# Mutating an antibody Fv against a DUF3037 protein

The starting design is an antibody Fv of 221 residues, aimed at a DUF3037 domain-containing protein from Actinomycetes. All structures and outcomes here come from computer models of the complex and its interface, not from measurement.

Target sequence, possibly a single domain: MSTHLSPSLGFDYALLQAVPRVDRGERINVGALLYCKQADFLAAEIHIDAARLRALDPEVDLTGVTDALEAIRAICAGDPKAGQAGAGTLRSRFGWLTAPRSAVVQTGPVHGGLTADPTAELARLMNRLVR

Starting design: VH: QVQLQQSDAELVKPGASVKISCKASGYKFRAFTMHWAKQKPEQGLEWIGYIRMFFRETKYNEKFKGKATLTADKSSSTAYMQLNSLTSEDSAVYFCKRGWYAHWGQGTTLTVSS VL: DIQMTQSPASLSVSVGETVTITCRASENIDDDWAWYQQKQGKSPQLLVYARDQLADGVPSRFSGSGSGTQYSLKINSLQSEDFGSYYCQHYGTLPLTFGGGTRLEIK

Modelled complex:
């Protein structure tokens, strides 16, 4: 048991969801996005299960889904390739990433929580909700 | 408890470079951004930039691009700031601080003297 | 860049008085600003963050307030340990900027 317990950091997260057919509304979790203001932390992790995606839509563009997810990750990282979307504060990037839009990759609702370590929390969310 | 222990004061000649260290303890180093600030005597504080440990992302105040370079060593939980092409205008106290606000290092005094 | 205009630049007051220090931002920064106290020869210490949240261990005689572009730090019933310098800072956009500071001295 860890005795290092200071779960005082508030965080927000949203799942990243592939929606192969927007008209059908079926979706699968393909990643998680987490923002922690106090730690000045923003990151996304991705995991694509190609078989499950193809079961939803045999015509799914896996490269397009992957490219969209990597673009999200580049925004979180402030990568120059992300352009203006990656140039702002981490809060503004999170706001931009979680804004509603009609796309093959969408974000789910924003949820809140407390954690002692946002990097560990993101890994936990991936294991529990995505993989 | 959070501690940020900075390297000792430096006295250097114009034109030289210096590397100031900031050793972090008491928290998950990779989870928090490290900021740096400059304070000249009888002047206010200026933000230099930050380094994010998770992605190694750096952002700089335009005033310090080319002057300052921010790096970090995750294995030693130490952030570094290198200052290049030093002039007397670079004489100041330099601070590391964790995140947007909160914990500050004790400061490192840099004196650039010919 | 957001300009932070802090006033007054200095104050000479007596123990027991009430002081207000004001910082004006050139743009709206929501709740993303902080106040620091700095004693001579020391690093800044956080007093207030997120507009009006007191940092742990800060006496209740300190309070932050404001909205939009104007923010104030109020110190009620000054104590001898409150003399020093005070700085506002925003963290709403890049680059971060600080106010010019207020030196609070004993009259």
């Amino acid at each position: 048991m860890s005795t290092h317990l200071s779960p005082s950091l508030g965080f927000d997260y949203a799942l990243l969801q592939a929606v192969p057919r927007v008209d059908r509304g079926e979706r699968i979790n393909v990643g998680a996005l987490l923002y922690c203001k106090q730690a000045d932390f923003l990151a996304a992790e991705i995991h694509i299960d190609a078989a499950r995606l193809r079961a939803l839509d045999p015509e799914v563009d896996l490269t397009g889904v992957t490219d969209a997810l990597e673009a999200i990750r580049a925004i979180c990282a402030g990568d120059p390739k992300a352009g203006q979307a990656g140039a702002g504060t981490l809060r503004s990037r999170f706001g931009w990433l979680t804004a509603p839009r009609s796309a093959v990759v969408q974000t789910g609702p924003v949820h809140g929580g407390l954690t002692a370590d946002p990097t560990a929390e993101l890994a936990r969310l991936m294991n529990r909700l995505v993989r | 408890q959070v501690q940020l222990q900075q390297s000792d004061a430096e006295l250097v000649k114009p034109g030289a470079s210096v590397k100031i260290s900031c050793k972090a303890s008491g928290y998950k180093f990779r989870a928090f951004t490290m900021h740096w600030a400059k304070q000249k005597p009888e002047q206010g504080l200026e933000w230099i930039g930050y380094i994010r440990m998770f992605f190694r992302e750096t952002k700089y105040n335009e005033k310090f691009k080319g002057k300052a370079t921010l790096t970090a060593d995750k294995s030693s939980s130490t952030a570094y700031m290198q200052l290049n092409s030093l002039t007397s205008e670079d004489s100041a106290v330099y601070f590391c601080k964790r995140g947007w606000y909160a914990h500050w290092g004790q400061g490192t005094t840099l004196t650039v003297s010919s | 860049d957001i300009q932070m205009t802090q006033s007054p630049a200095s104050l000479s007051v007596s123990v027991g008085e009430t002081v207000t220090i004001t910082c004006r931002a050139s743009e709206n920064i929501d709740d993303d600003w902080a106040w620091y106290q700095q004693k001579q020869g020391k690093s800044p210490q956080l007093l207030v963050y997120a507009r009006d949240q007191l940092a742990d261990g800060v006496p209740s005689r300190f309070s932050g307030s404001g909205s939009g572009t104007q923010y104030s730090l109020k110190i009620n019933s000054l104590q001898s340990e409150d003399f020093g310098s005070y700085y506002c800072q925003h963290y709403g956009t890049l680059p971060l900027t600080f106010g010019g500071g207020t030196r609070l001295e004993i009259k």

Numbering is sequential along each chain, without an antibody scheme. H: marks heavy-chain residues, L: marks light-chain residues, and target residues have no prefix.

The heavy chain sits where a short helical stretch of the target, Lys37 to Ala39, runs into a strand. H:Thr33, H:His35 and H:Trp100 all hydrogen bond to Asp40 at the start of that strand. H:Phe32 lies against Leu9 and Ala39, while H:Phe54 and H:Phe55 cover a largely nonpolar surface around Phe41, Ala43 and Ala77. Salt bridges flank this core, joining H:Glu57 to Arg93, L:Asp30 to Arg91, and L:Asp32 to Lys37 and Arg91.

Each mutant is built on and compared with the baseline, the best design so far, which begins as the starting design.

## H:Thr33 to His, H:Trp100 to Gln, H:Tyr101 to His and L:Leu94 to Asn

Predicted affinity decreases sharply, and the mutant is dropped. Its binding position is too uncertain for new contacts to be read. H:Thr33 and H:Trp100 both hydrogen bond to Asp40 in the baseline, whereas H:Tyr101 and L:Leu94 only graze the target. Disruption around Asp40 is a plausible cause, but no single mutation can be blamed.

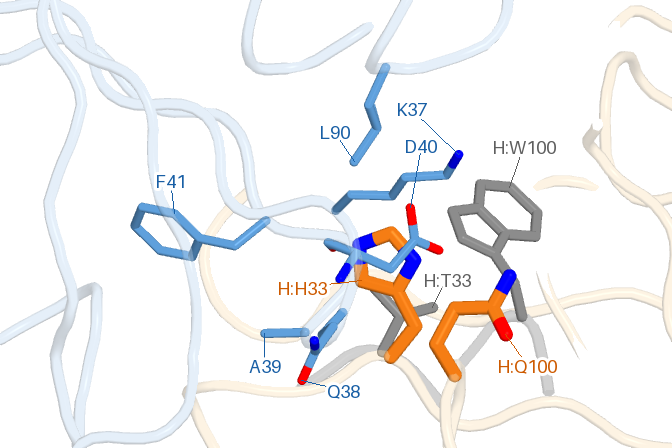
H:Trp100 to Gln and H:Thr33 to His are overlaid on the baseline pose near Lys37 to Phe41, with old side chains gray, new ones orange and target residues blue. The close-ups each come from a single predicted structure, whose polar contacts are dashed; a bond that most other predictions lack is treated as absent in the text.

## H:Phe32 to Ile, H:Arg52 to Ala, H:Phe54 to Tyr and H:Glu57 to Thr

These mutations bring a large decrease in predicted affinity and are not kept. The model gives no dependable placement. Alanine cannot reproduce the hydrogen bonds from H:Arg52 to the backbone of Leu42 and Cys76, and threonine lacks the charge that pairs with Arg93. Both phenylalanines also pack against the target, so the possible causes are tangled together.

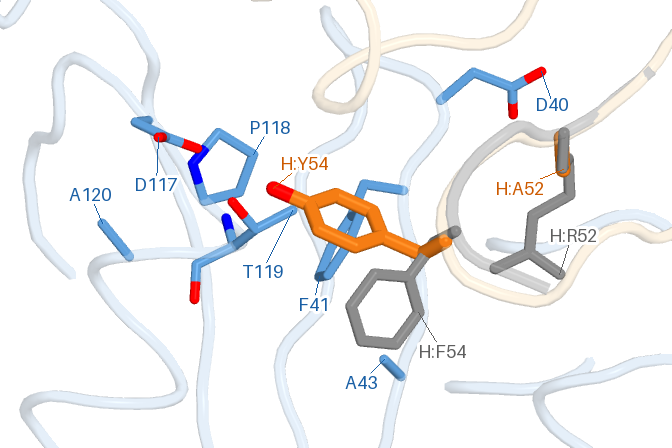
H:Phe54 to Tyr and H:Arg52 to Ala are superimposed on the baseline pose near Asp40, Phe41, Ala43 and Thr119.

## H:Phe54 to Leu

Predicted affinity decreases steeply, so phenylalanine stays. Its ring, in CDR-H2, rests on Phe41, Ala43 and Thr119, while the leucine mutant has no reliable pose. Leucine is also hydrophobic, which suggests that this surface needs the breadth and flatness of an aromatic ring.

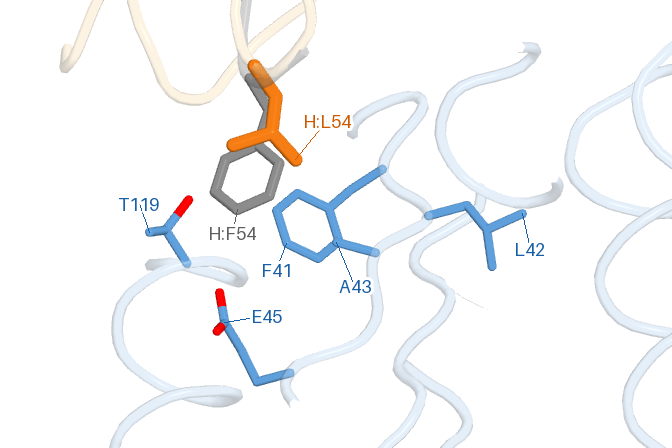
H:Phe54 to Leu is shown beside Phe41, Ala43, Glu45 and Thr119.

## L:Asp32 to Phe

The result is a large decrease in predicted affinity, and the baseline stands. The aspartate, in CDR-L1, forms salt bridges with Lys37 and Arg91. Phenylalanine puts uncharged bulk beside these positive groups, and the mutant cannot be placed with confidence. Lost charge pairing is the likely cause, though crowding may contribute.

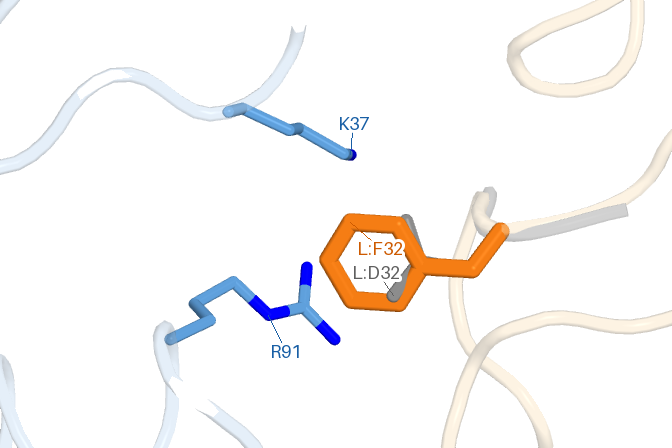
L:Asp32 to Phe is laid onto the baseline pose next to Lys37 and Arg91.

## H:Glu57 to Thr

Made alone, this mutation decreases predicted affinity greatly and is discarded. The glutamate lies against Ala77 and pairs with Arg93, and with threonine the pose becomes uncertain. H:Arg52 and H:Lys59 are also near Arg93, so the acid probably offsets a cluster of positive charge. This mutation could by itself account for the earlier decrease in the mutant that included it.

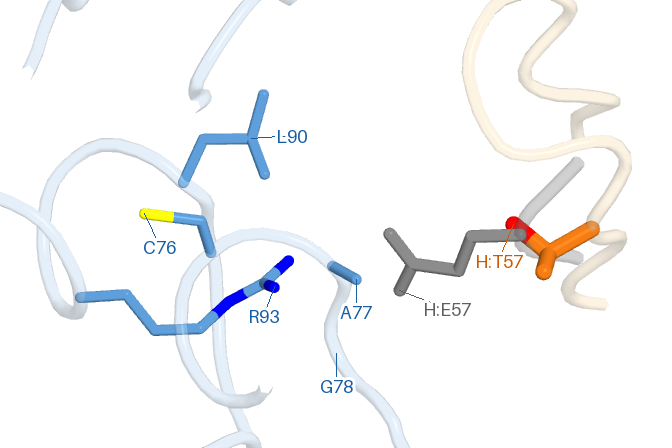
H:Glu57 to Thr is shown with Ala77, Leu90 and Arg93.

## H:Trp100 to Leu

Predicted affinity increases greatly, and this mutant becomes the baseline. The tryptophan in CDR-H3 packs against Asp40 and hydrogen bonds to it, while leucine keeps only the packing. The contacts alone do not explain the gain. Perhaps the large indole fits awkwardly, and its hydrogen bond is dispensable because Asp40 has other partners.

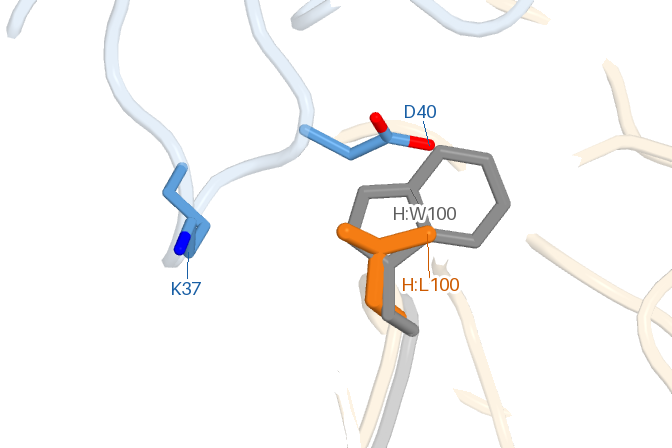
H:Trp100 to Leu is shown beside Lys37 and Asp40.

## H:Gly99 to Asp

A steep decrease in predicted affinity follows, and glycine is retained. It lightly touches Gln38 and Asp40, and the aspartate mutant has no trustworthy pose. There may be little room for a side chain here, and a negative one could also repel Asp40.

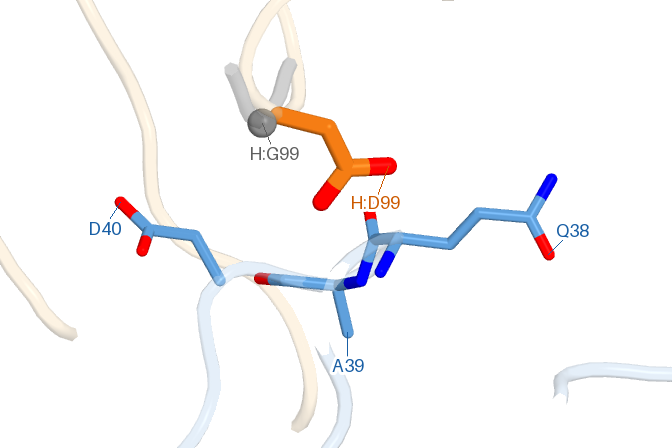
H:Gly99 to Asp is overlaid on the baseline pose by Gln38, Ala39 and Asp40.

## H:Ala31 to Ser and L:Leu94 to Gln

Together these increase predicted affinity, and both are carried forward. H:Ser31 keeps the alanine's packing on Pro118 and adds hydrogen bonds to Asp117 and Thr119, including the latter's backbone. L:Gln94 rests on Thr89, as the leucine does.

Elsewhere, H:Leu100 gains packing on Lys37 and a backbone hydrogen bond with Gln38. H:Lys59 trades packing on Ala87 for a hydrogen bond to its backbone, and H:Tyr50 loses its bond to Arg93. The serine's hydroxyl is an appealing explanation, but neither mutation is tested alone.

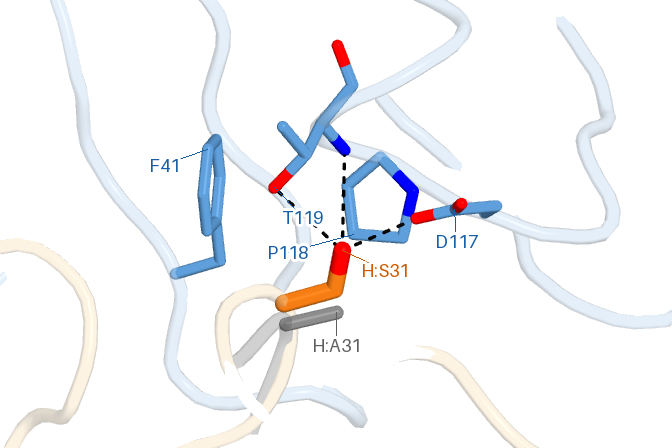
H:Ala31 to Ser is shown with Phe41, Asp117, Pro118 and Thr119.

## H:Phe32 to Val and H:Arg52 to Tyr

Predicted affinity decreases heavily, leaving the baseline as it is. No convincing pose emerges. Valine offers less surface to Leu9 and Ala39, and tyrosine is unlikely to copy arginine's hydrogen bonds to Leu42 and Cys76. These positions change together in both mutants that alter them, so their separate importance is unknown.

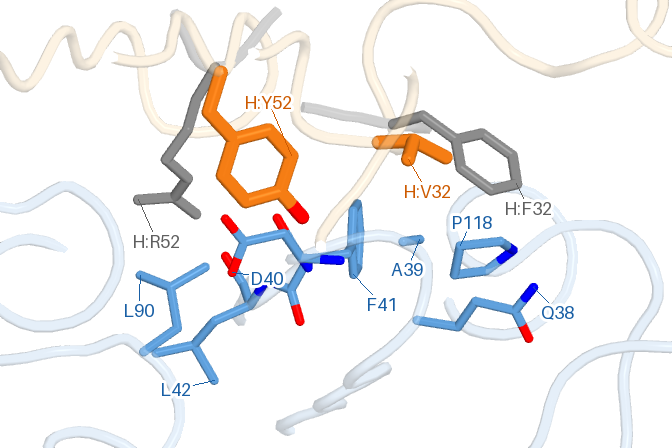
H:Arg52 to Tyr and H:Phe32 to Val are superimposed on the baseline pose near Gln38 to Leu42 and Leu90.

## H:Leu100 to Val

Predicted affinity decreases, so leucine stays. Valine still packs on Asp40, but the contact with Lys37 and the backbone bond with Gln38 disappear. L:Gln94 also loses its packing on Thr89. The shorter side chain, branched close to the backbone, probably lacks the reach to fill the site.

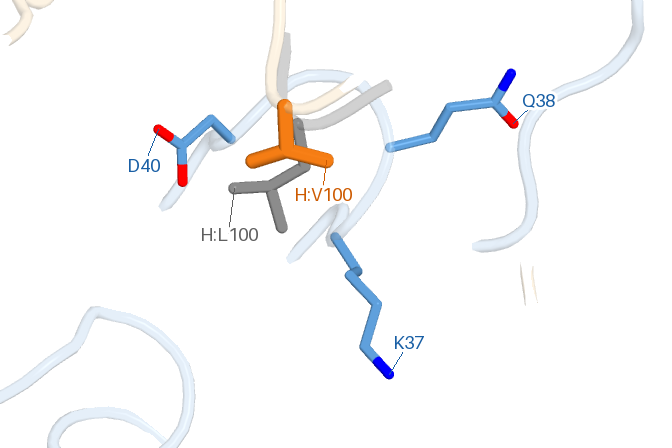
H:Leu100 to Val is shown with Lys37, Gln38 and Asp40.

## H:Leu100 to Trp

Restoring the original residue causes a large decrease in predicted affinity, and the mutant is set aside. It loses the same contacts as the valine mutant and does not recover the original hydrogen bond to Asp40. With both a smaller and a larger residue doing worse, leucine appears to match the available space.

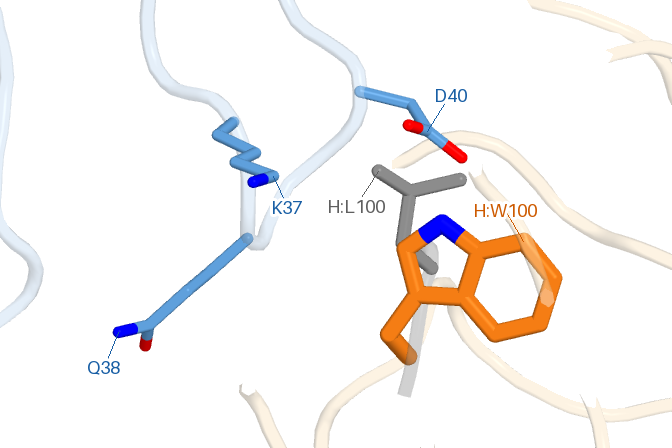
H:Leu100 to Trp is shown beside Lys37, Gln38 and Asp40.

## H:Arg30 to Pro and H:Tyr101 to Trp

Predicted affinity is essentially unchanged, and neither mutation is adopted. H:Arg30 only brushes Phe41 and Thr119, and proline brushes Thr119. H:Trp101 keeps the tyrosine's packing on Gln38 and extends it to Lys37. Extra contact need not bring a net gain, although opposing effects could be cancelling here.

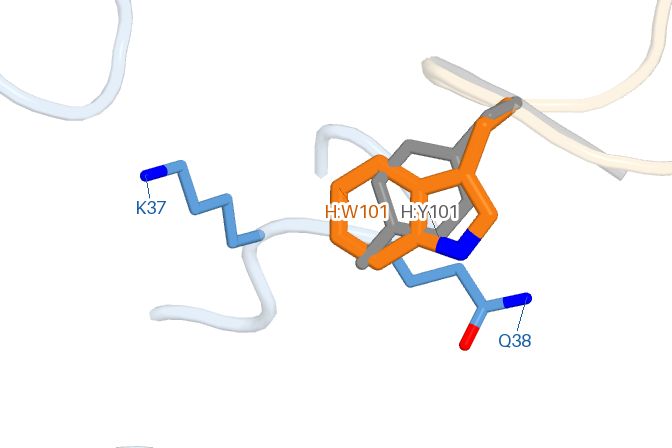
H:Tyr101 to Trp is shown next to Lys37 and Gln38.

## H:Lys28 to Thr, H:Phe54 to Tyr, L:Gly92 to Asp and L:Thr93 to Ser

This combination increases predicted affinity and becomes the baseline. H:Thr28 packs on Asp117, as the lysine does, and adds a hydrogen bond to it. H:Tyr54 keeps a ring on Phe41 and Ala43, packs on Thr119 and hydrogen bonds to Glu45. Where glycine only skims Thr89, L:Asp92 forms a salt bridge with Arg91. L:Ser93 remains peripheral, and L:Gln94 loses its packing on Thr89.

Any of the new polar contacts could be responsible. The result does show that tyrosine can be accommodated at H:54, which its earlier appearance alongside H:Glu57 to Thr could not reveal.

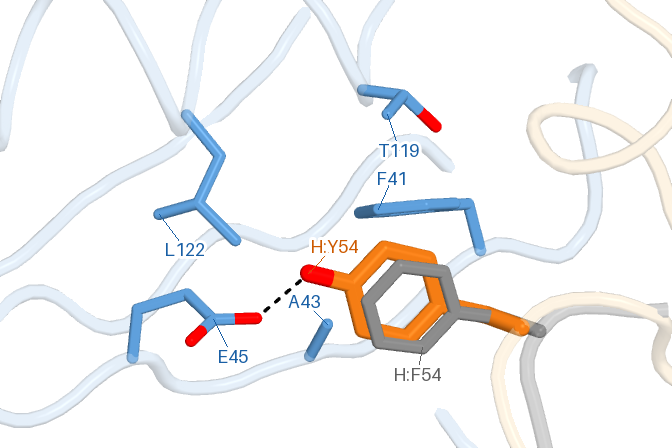
H:Phe54 to Tyr is shown with Phe41, Ala43, Glu45 and Thr119.

## H:Arg30 to Thr and H:Thr33 to Ser

Predicted affinity holds about level, so the baseline is kept. H:Thr30 turns a glancing contact with Thr119 into a hydrogen bond. H:Ser33 preserves the backbone bond with Ala39 and the packing on Asp40, but bonds to the side chain of Asp40 instead of its backbone. H:Arg52 gains packing on Asp40, while H:Lys59 loses its bond to Ala87. These gains and losses may roughly balance.

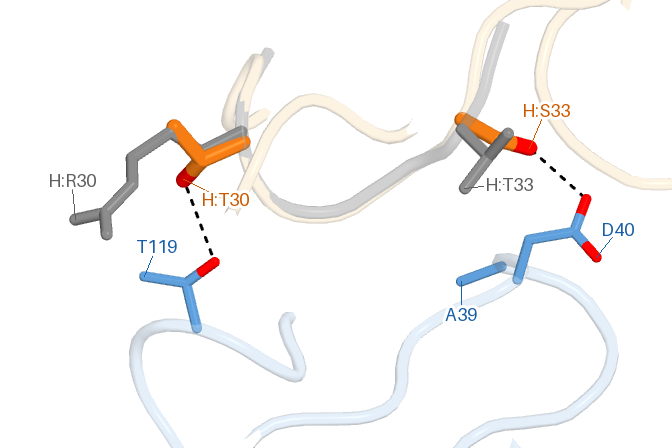
H:Thr33 to Ser and H:Arg30 to Thr are shown with Ala39, Asp40 and Thr119.

## H:Gly99 to Arg

Predicted affinity decreases sharply, and glycine remains. Where glycine makes only light contact, arginine packs on Asp40, forms a salt bridge with it and hydrogen bonds to the backbone of Lys37. However, neighboring H:Leu100 loses its contacts with Lys37, Gln38 and Asp40. Since both an acid and a base fare badly at H:99, limited space or a need for glycine's flexibility is a likelier explanation than charge.

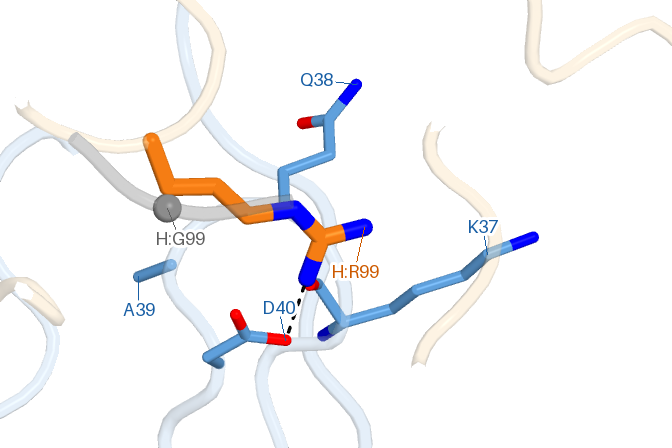
H:Gly99 to Arg is shown beside Lys37, Gln38, Ala39 and Asp40.

## The final design

The best design carries H:Lys28 to Thr, H:Ala31 to Ser, H:Phe54 to Tyr, H:Trp100 to Leu, L:Gly92 to Asp, L:Thr93 to Ser and L:Leu94 to Gln. Its predicted affinity is far above that of the start, and its interface is modelled with confidence.

Final sequence: VH: QVQLQQSDAELVKPGASVKISCKASGYTFRSFTMHWAKQKPEQGLEWIGYIRMYFRETKYNEKFKGKATLTADKSSSTAYMQLNSLTSEDSAVYFCKRGLYAHWGQGTTLTVSS VL: DIQMTQSPASLSVSVGETVTITCRASENIDDDWAWYQQKQGKSPQLLVYARDQLADGVPSRFSGSGSGTQYSLKINSLQSEDFGSYYCQHYDSQPLTFGGGTRLEIK

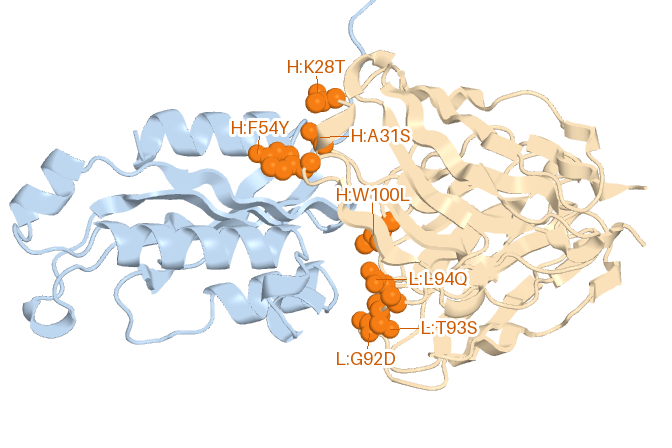
The whole final complex is shown with the target pale blue, the binder pale orange and side chains that differ from the start as orange spheres.

## What this target wants from a binder

Around Lys37 to Asp40, the predictions favor a close fit: glycine at H:99 and leucine at H:100, with a small hydroxyl residue at H:33 and H:His35 bonding to Asp40. Over Phe41 and Ala43, they favor an aromatic ring at H:54. H:Phe32, H:Arg52 and H:Phe55 also form part of the core, although none is tested alone.

The target's positive residues call for acids, with H:Glu57 facing Arg93 and L:Asp32 facing Lys37 and Arg91. L:Asp92 near Arg91, and H:Thr28 and H:Ser31 near Asp117, belong to favored combinations, so their individual value is less certain. H:30 and H:101 appear more tolerant of change.

The predictions argue against removing the acids at H:57 or L:32, putting leucine at H:54, or using valine or tryptophan at H:100. They also disfavor a charged side chain at H:99, even one that makes a salt bridge.